The target is a bacterial Fic family protein, or possibly a single domain of one.

Target sequence: MEHTDPDTDPVQKLLYVFREKPEQGIADPMKALGLSHKPTFRRNYLNPALSQGYLERTIPDKPNSPAQKYRLTGKGRQLIH

Its binding site combines helix residues K38, P39, R42, R43, N47 and L50, strand residue R57, and loop residues S36, H37 and P63 to P66. The binder is a 79-residue minibinder.

Starting binder sequence: SPKFELFIDYVDKKHKSIVFVVKKDDDYYEFELVNGEVIPLEPEEQKEEALKVLEEFVKKHPDEFEKVIKKQEEILKNQ

Modelled complex:
Amino acid sequence: MEHTDPDTDPVQKLLYVFREKPEQGIADPMKALGLSHKPTFRRNYLNPALSQGYLERTIPDKPNSPAQKYRLTGKGRQLIH
Amino acid sequence: SPKFELFIDYVDKKHKSIVFVVKKDDDYYEFELVNGEVIPLEPEEQKEEALKVLEEFVKKHPDEFEKVIKKQEEILKNQ
């Protein structure tokens, strides 16, 4: 079983990006993480952070809106403090 | 009857994949076309709905869906 290093954990890396800019779309976080492949970002970073309750959508009734942004939850802030 | 639009959001030549969006009225559904497969980008619980929307779109607008296929062929030819 592979162990997970906190410094390489995709979700933790994403939450640190949101610590600097608490409300963002996907373009700036992808740039900050050095990612150019949107499916990788969504599957390995964004969707797990949403599923675990660390990030939340600002427009939850339109999940894929082109105006969608994400923000840290209280749970997410506690994880990275 | 619902109003459909399709647009190509992103082309990744390195991964030989295309991200495209199908808009059904005011709802957006995102997909990746890679290795001959179309995979929704939505979380697991929303994937079945996204695939139903895509199937409906392809049946009603096959010429618009061909835009994505032709774009994939361009990527493969230029490799």

Nothing here is tested in the laboratory: all structures and effects on binding are computed predictions. Each design is compared with the baseline, the best design so far, which at first is the starting sequence.

## Design 1: V19Y

V19Y, in the binder's second strand, ranks lower than the baseline. The valine rests against target P39, whereas the tyrosine variant cannot be placed reliably on the target. A large aromatic ring may be too much for a space that accommodates a small branched side chain.

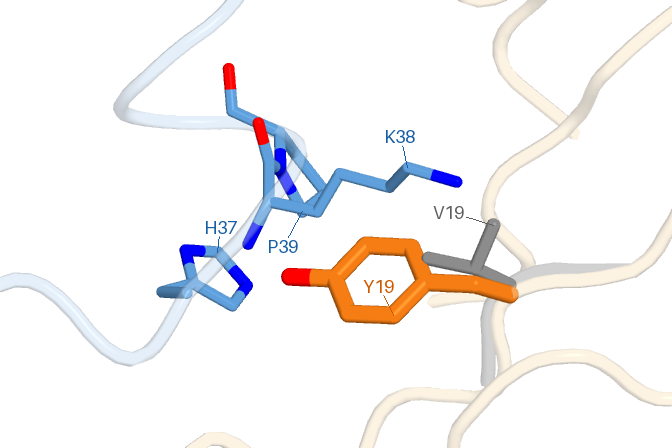
V19Y laid onto the baseline pose, with the old side chain in gray, the new one in orange, and target H37, K38 and P39 in blue. Only one of the repeated predictions is pictured each time, with dashes for its possible hydrogen bonds; the text counts only contacts that most of the models share.

## Design 2: E32Q

Predicted binding is reduced by E32Q. In the third strand, binder E32 lies against target P39 and forms a salt bridge with target R43. Glutamine keeps roughly the same shape without the charge, which suggests that the charge matters, although the variant's own contacts are uncertain.

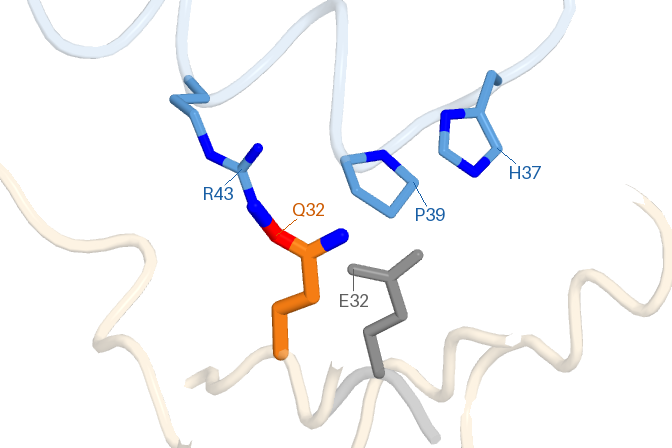
E32Q with target H37, P39 and R43.

## Design 3: E32F

At the same position, E32F is inferior by the score. No dependable bound arrangement emerges. Phenylalanine could in principle cover target P39, but it cannot replace the salt bridge to target R43.

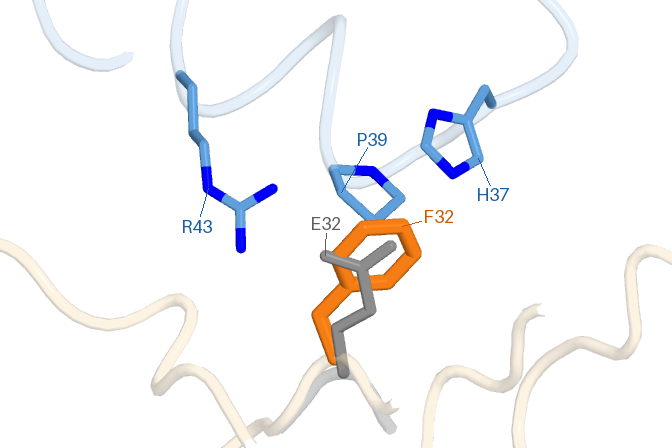
E32F laid onto the baseline pose, beside target H37, P39 and R43.

## Design 4: D9L

The first-strand mutation D9L ranks lower. Binder D9 pairs with the positive charge of target K38, and with leucine the binding geometry is unresolved. A hydrocarbon side chain offers the lysine's amino group no partner, a likely reason for the drop.

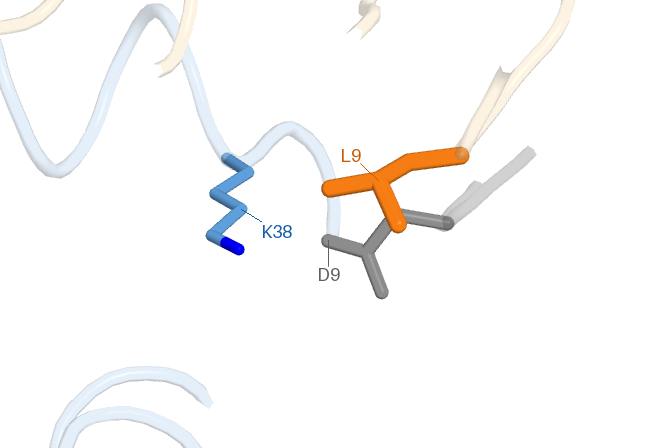
D9L beside target K38.

## Design 5: I39V

I39V leaves predicted binding essentially unchanged and is not adopted. Binder I39, in the fourth strand, only grazes target R43, so shortening it plausibly costs little. The variant's placement is too uncertain to confirm this.

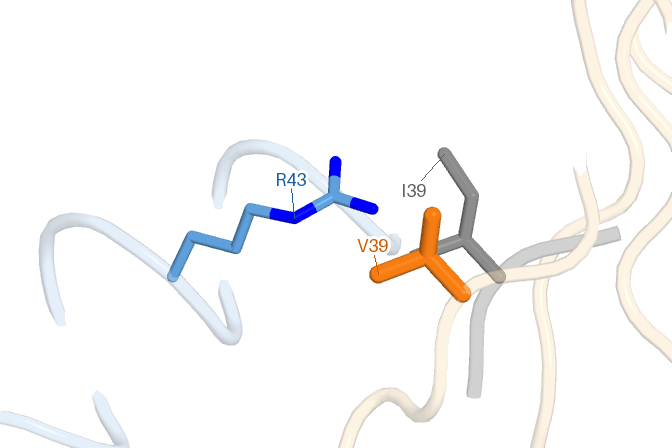
I39V beside target R43.

## Design 6: S17N

With S17N in the second strand, the design ranks lower. The serine hydrogen-bonds to target H37, while the asparagine variant has no well-defined fit. Asparagine can also form hydrogen bonds, but its longer reach may put the polar atoms out of position.

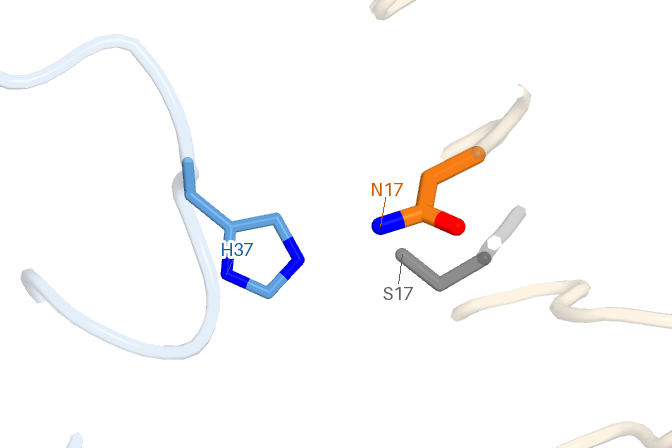
S17N beside target H37.

## Design 7: E30Q

E30Q reduces predicted binding. From the third strand, binder E30 makes salt bridges with target K38 and R42. The variant's contacts cannot be read with confidence, but a neutral amide is presumably a poor substitute between positive charges.

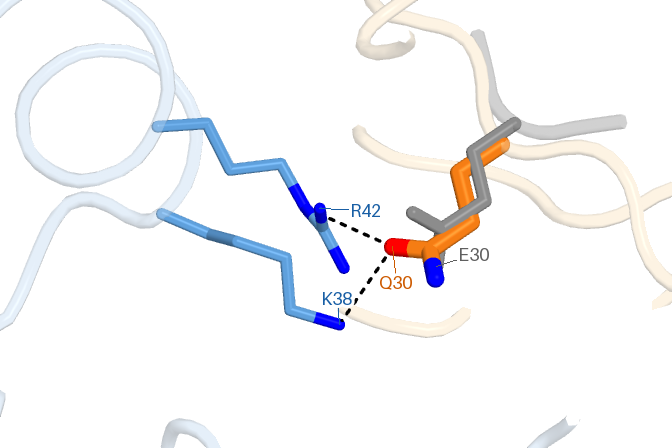
E30Q with target K38 and R42.

## Design 8: E32I

E32I ranks below the baseline, which is still the starting sequence. The modelled complex is unreliable. Isoleucine might suit the ring of target P39, yet like glutamine and phenylalanine it lacks the charge that pairs with target R43.

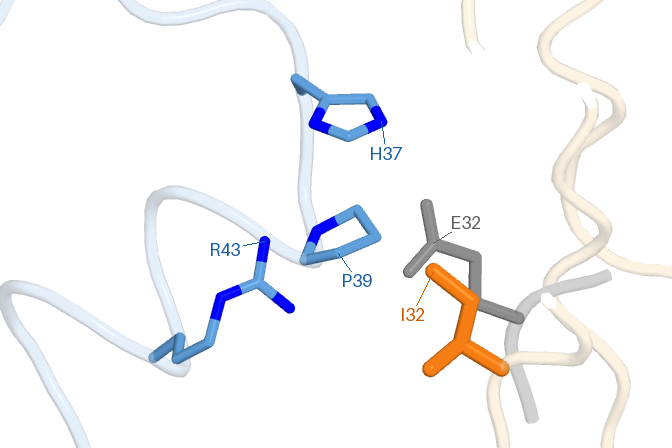
E32I with target H37, P39 and R43.

## Design 9: P43D

The loop mutation P43D ranks far higher. Binder P43 sits against target N47; aspartate keeps that contact and adds a salt bridge to target R57. This new charge pair is the most likely source of the gain, though removing proline may also let the loop adjust.

Elsewhere, binder Y10 gains contact with target K38 and a hydrogen bond to its backbone. Binder D27 trades its salt bridge with target K62 for contact with target N64, against which binder E42 no longer packs. P43D is carried into the new baseline.

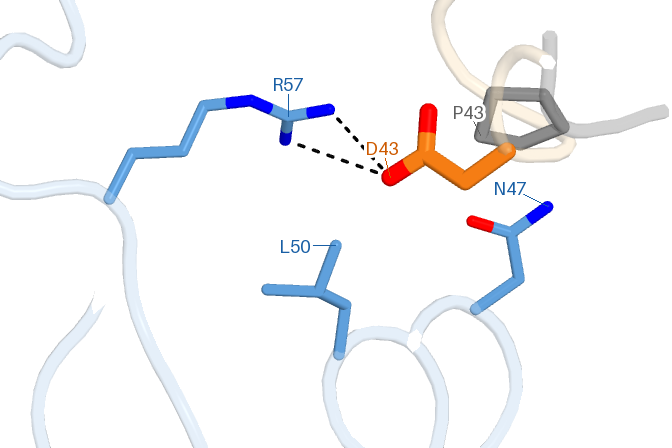
P43D with target N47, L50 and R57.

## Design 10: H15D

H15D is inferior by the score to this new baseline. Binder H15, in a loop, leans on target H37, which the shorter aspartate hardly reaches. Binder Y10 also loses its packing and backbone hydrogen bond with target K38. Added negative charge does not appear to help everywhere on this basic site.

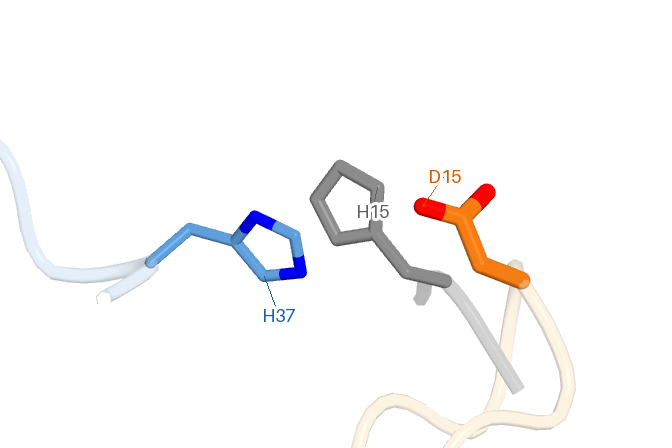
H15D beside target H37.

## Design 11: P40Q

Predicted binding is sharply reduced by P40Q. Binder P40, in the fourth strand, makes only glancing contact with target R43, and the variant has no trustworthy placement. The contacts do not explain so large a loss; proline's rigidity may help shape the binder loop that follows.

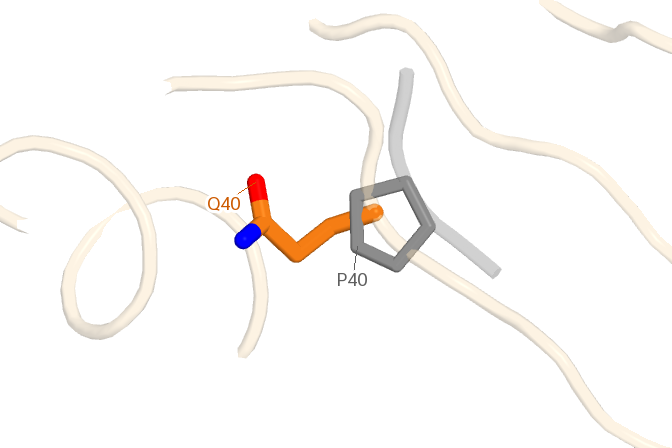
P40Q, with no target residue close enough to be drawn.

## Design 12: E32Q

E32Q, now made alongside P43D, ranks far lower. The glutamate's salt bridge to target R43 is again impossible, and the complex is again poorly defined. The added charge pair at target R57 does not seem to make this one dispensable.

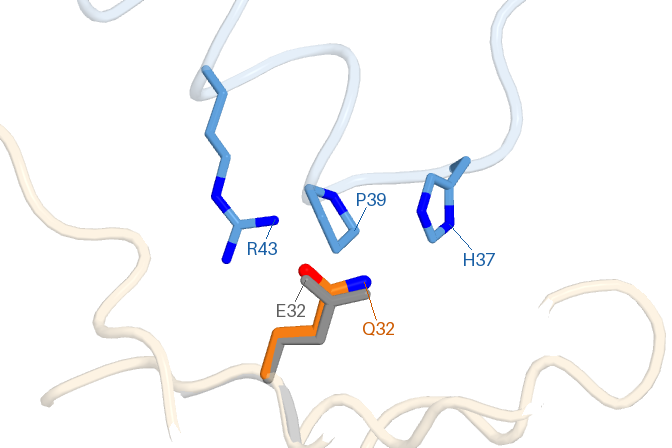
E32Q laid onto the baseline pose, beside target H37, P39 and R43.

## Design 13: D27V

The third-strand mutation D27V is far inferior by the score. In the baseline, binder D27 lies against target N64; where valine would sit is unclear. The salt bridge to target K62 is already gone, so the cost may instead come from putting a branched, nonpolar group beside a polar loop.

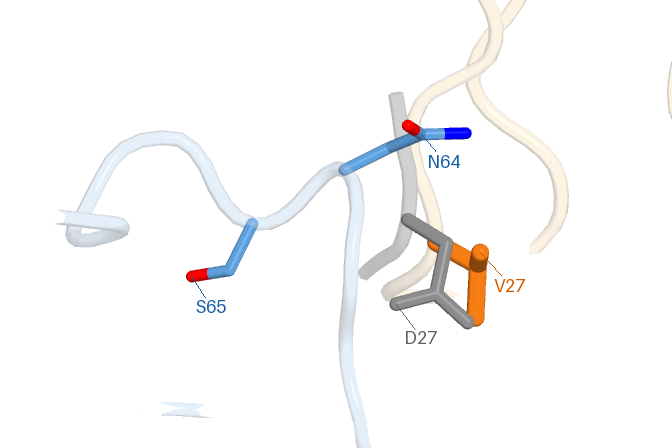
D27V with target N64 and S65.

## Design 14: E32A

E32A greatly reduces predicted binding and yields no credible bound structure. Alanine removes both the carboxylate that meets target R43 and much of the chain that covers target P39. Small, branched, aromatic and polar replacements have all ranked lower, pointing to lost charge as the shared cause.

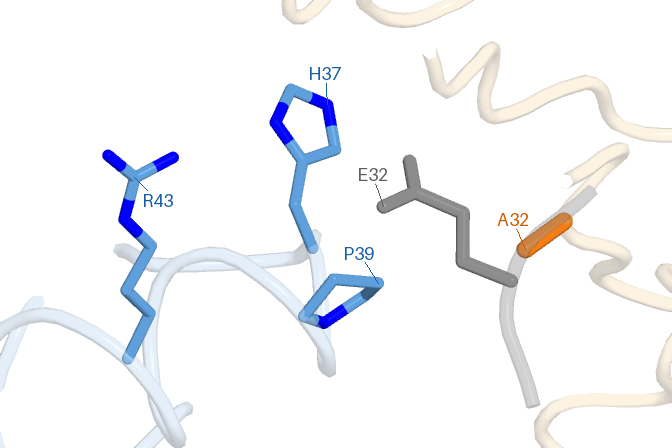
E32A with target H37, P39 and R43.

## Design 15: Y28I

Y28I, in the third strand, ranks higher and joins P43D in the baseline. Both tyrosine and isoleucine touch target P66 and hydrogen-bond to target N64 through the binder's backbone, so those bonds need no aromatic ring. The only added contact is binder E30 packing against target K38. Isoleucine favors strand geometry and may steady this segment, but the contacts alone do not settle the reason.

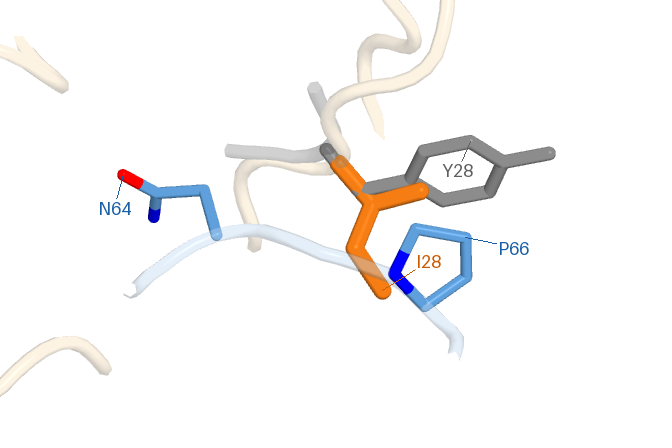
Y28I with target N64 and P66.

## Design 16: H15Y

H15Y ranks about level with the baseline, so histidine stays. Tyrosine preserves the contact with target H37, although binder D12 loses a hydrogen bond to that residue and binder E30 stops packing against target K38. One ring seems able to stand in for another here.

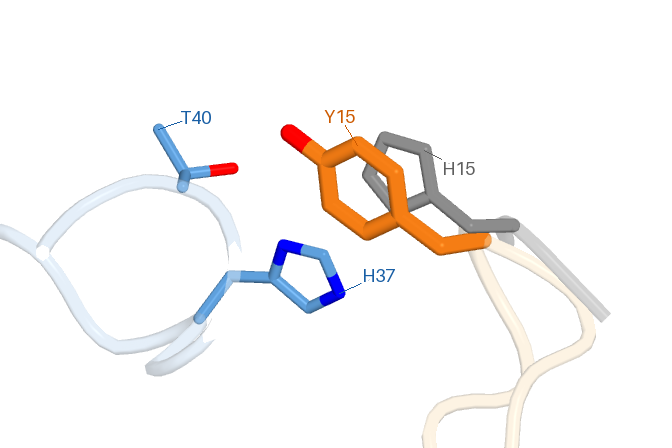
H15Y with target H37 and T40.

## Design 17: H15T

With H15T, predicted binding is reduced. Threonine makes no lasting contact with the target, and binder D12 loses both its hydrogen bond and its packing with target H37. Together with the aspartate and tyrosine results, this suggests that position 15 needs the reach and flat surface of a ring.

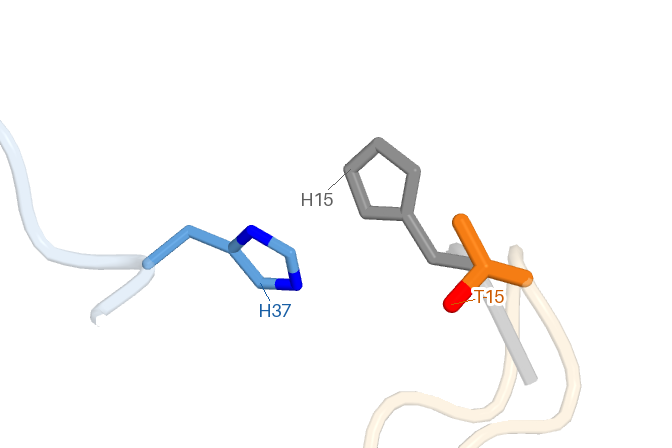
H15T beside target H37.

## Design 18: Q46L

Q46L, in the binder's first helix, is superior by the score and is carried forward with P43D and Y28I. Glutamine and leucine both rest on target P63, but leucine's nonpolar surface is probably a better match for the proline ring. The gain comes even though binder E30 loses its packing against target K38.

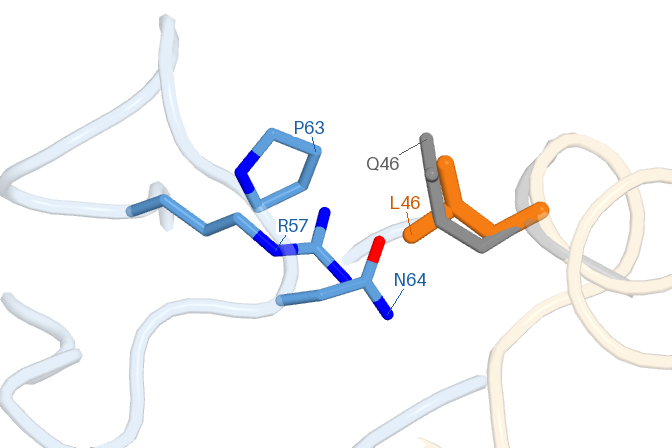
Q46L with target R57, P63 and N64.

## Design 19: H15Y

On the baseline containing Q46L, H15Y leaves predicted binding about the same and is not kept. Tyrosine again lies against target H37. Binder Y10 gains contact with that histidine while binder D12 loses its hydrogen bond to it, changes that may offset each other.

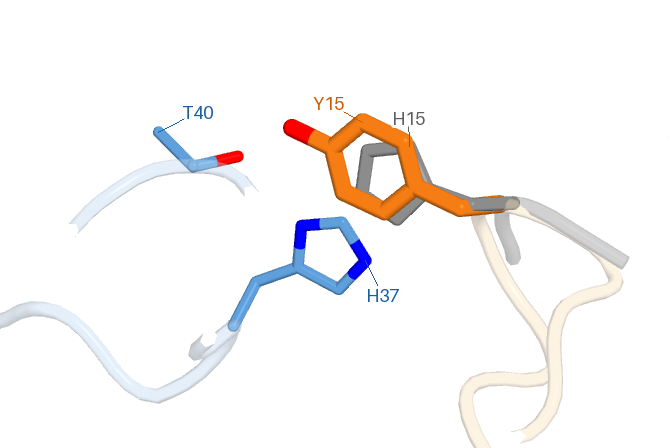
H15Y in the Q46L background, with target H37 and T40.

## The final design and what the target favors

The best design combines P43D, Y28I and Q46L. It ranks far higher than the starting sequence, and its interface is predicted with confidence.

Final binder sequence: SPKFELFIDYVDKKHKSIVFVVKKDDDIYEFELVNGEVIPLEDEELKEEALKVLEEFVKKHPDEFEKVIKKQEEILKNQ

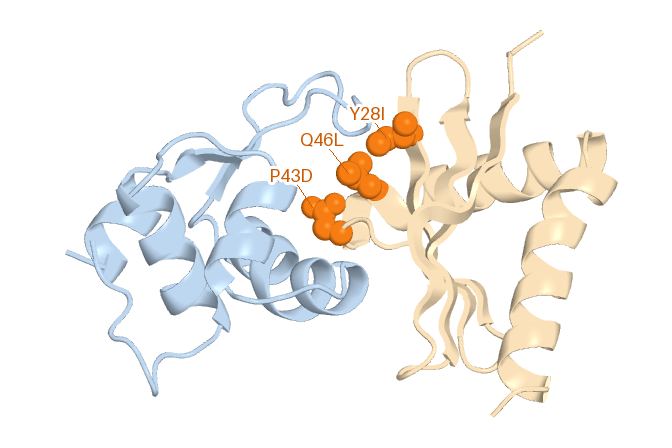
The whole final complex, with the target in pale blue, the binder in pale orange, and the side chains changed by P43D, Y28I and Q46L as orange spheres.

The predictions favor acidic side chains placed directly opposite the target's basic ones: binder D9 at target K38, binder E30 at target K38 and R42, binder E32 at target R43, and binder D43 at target R57. Around these pairs they favor aliphatic side chains on the target's prolines, with binder V19 on P39, binder I28 on P66 and binder L46 on P63. Target N64 is met by the binder's backbone at position 28 and by binder D27, while target H37 is best served by a ring at binder position 15, either histidine or tyrosine.

The changes to avoid, by the same predictions, are neutralizing binder D9, E30 or E32, putting a bulky ring at position 19, and shortening position 15. Binder S17, D27 and P40 are also best kept, on the evidence of a single replacement each; P40 shows that a residue can matter greatly to predicted binding while scarcely meeting the target.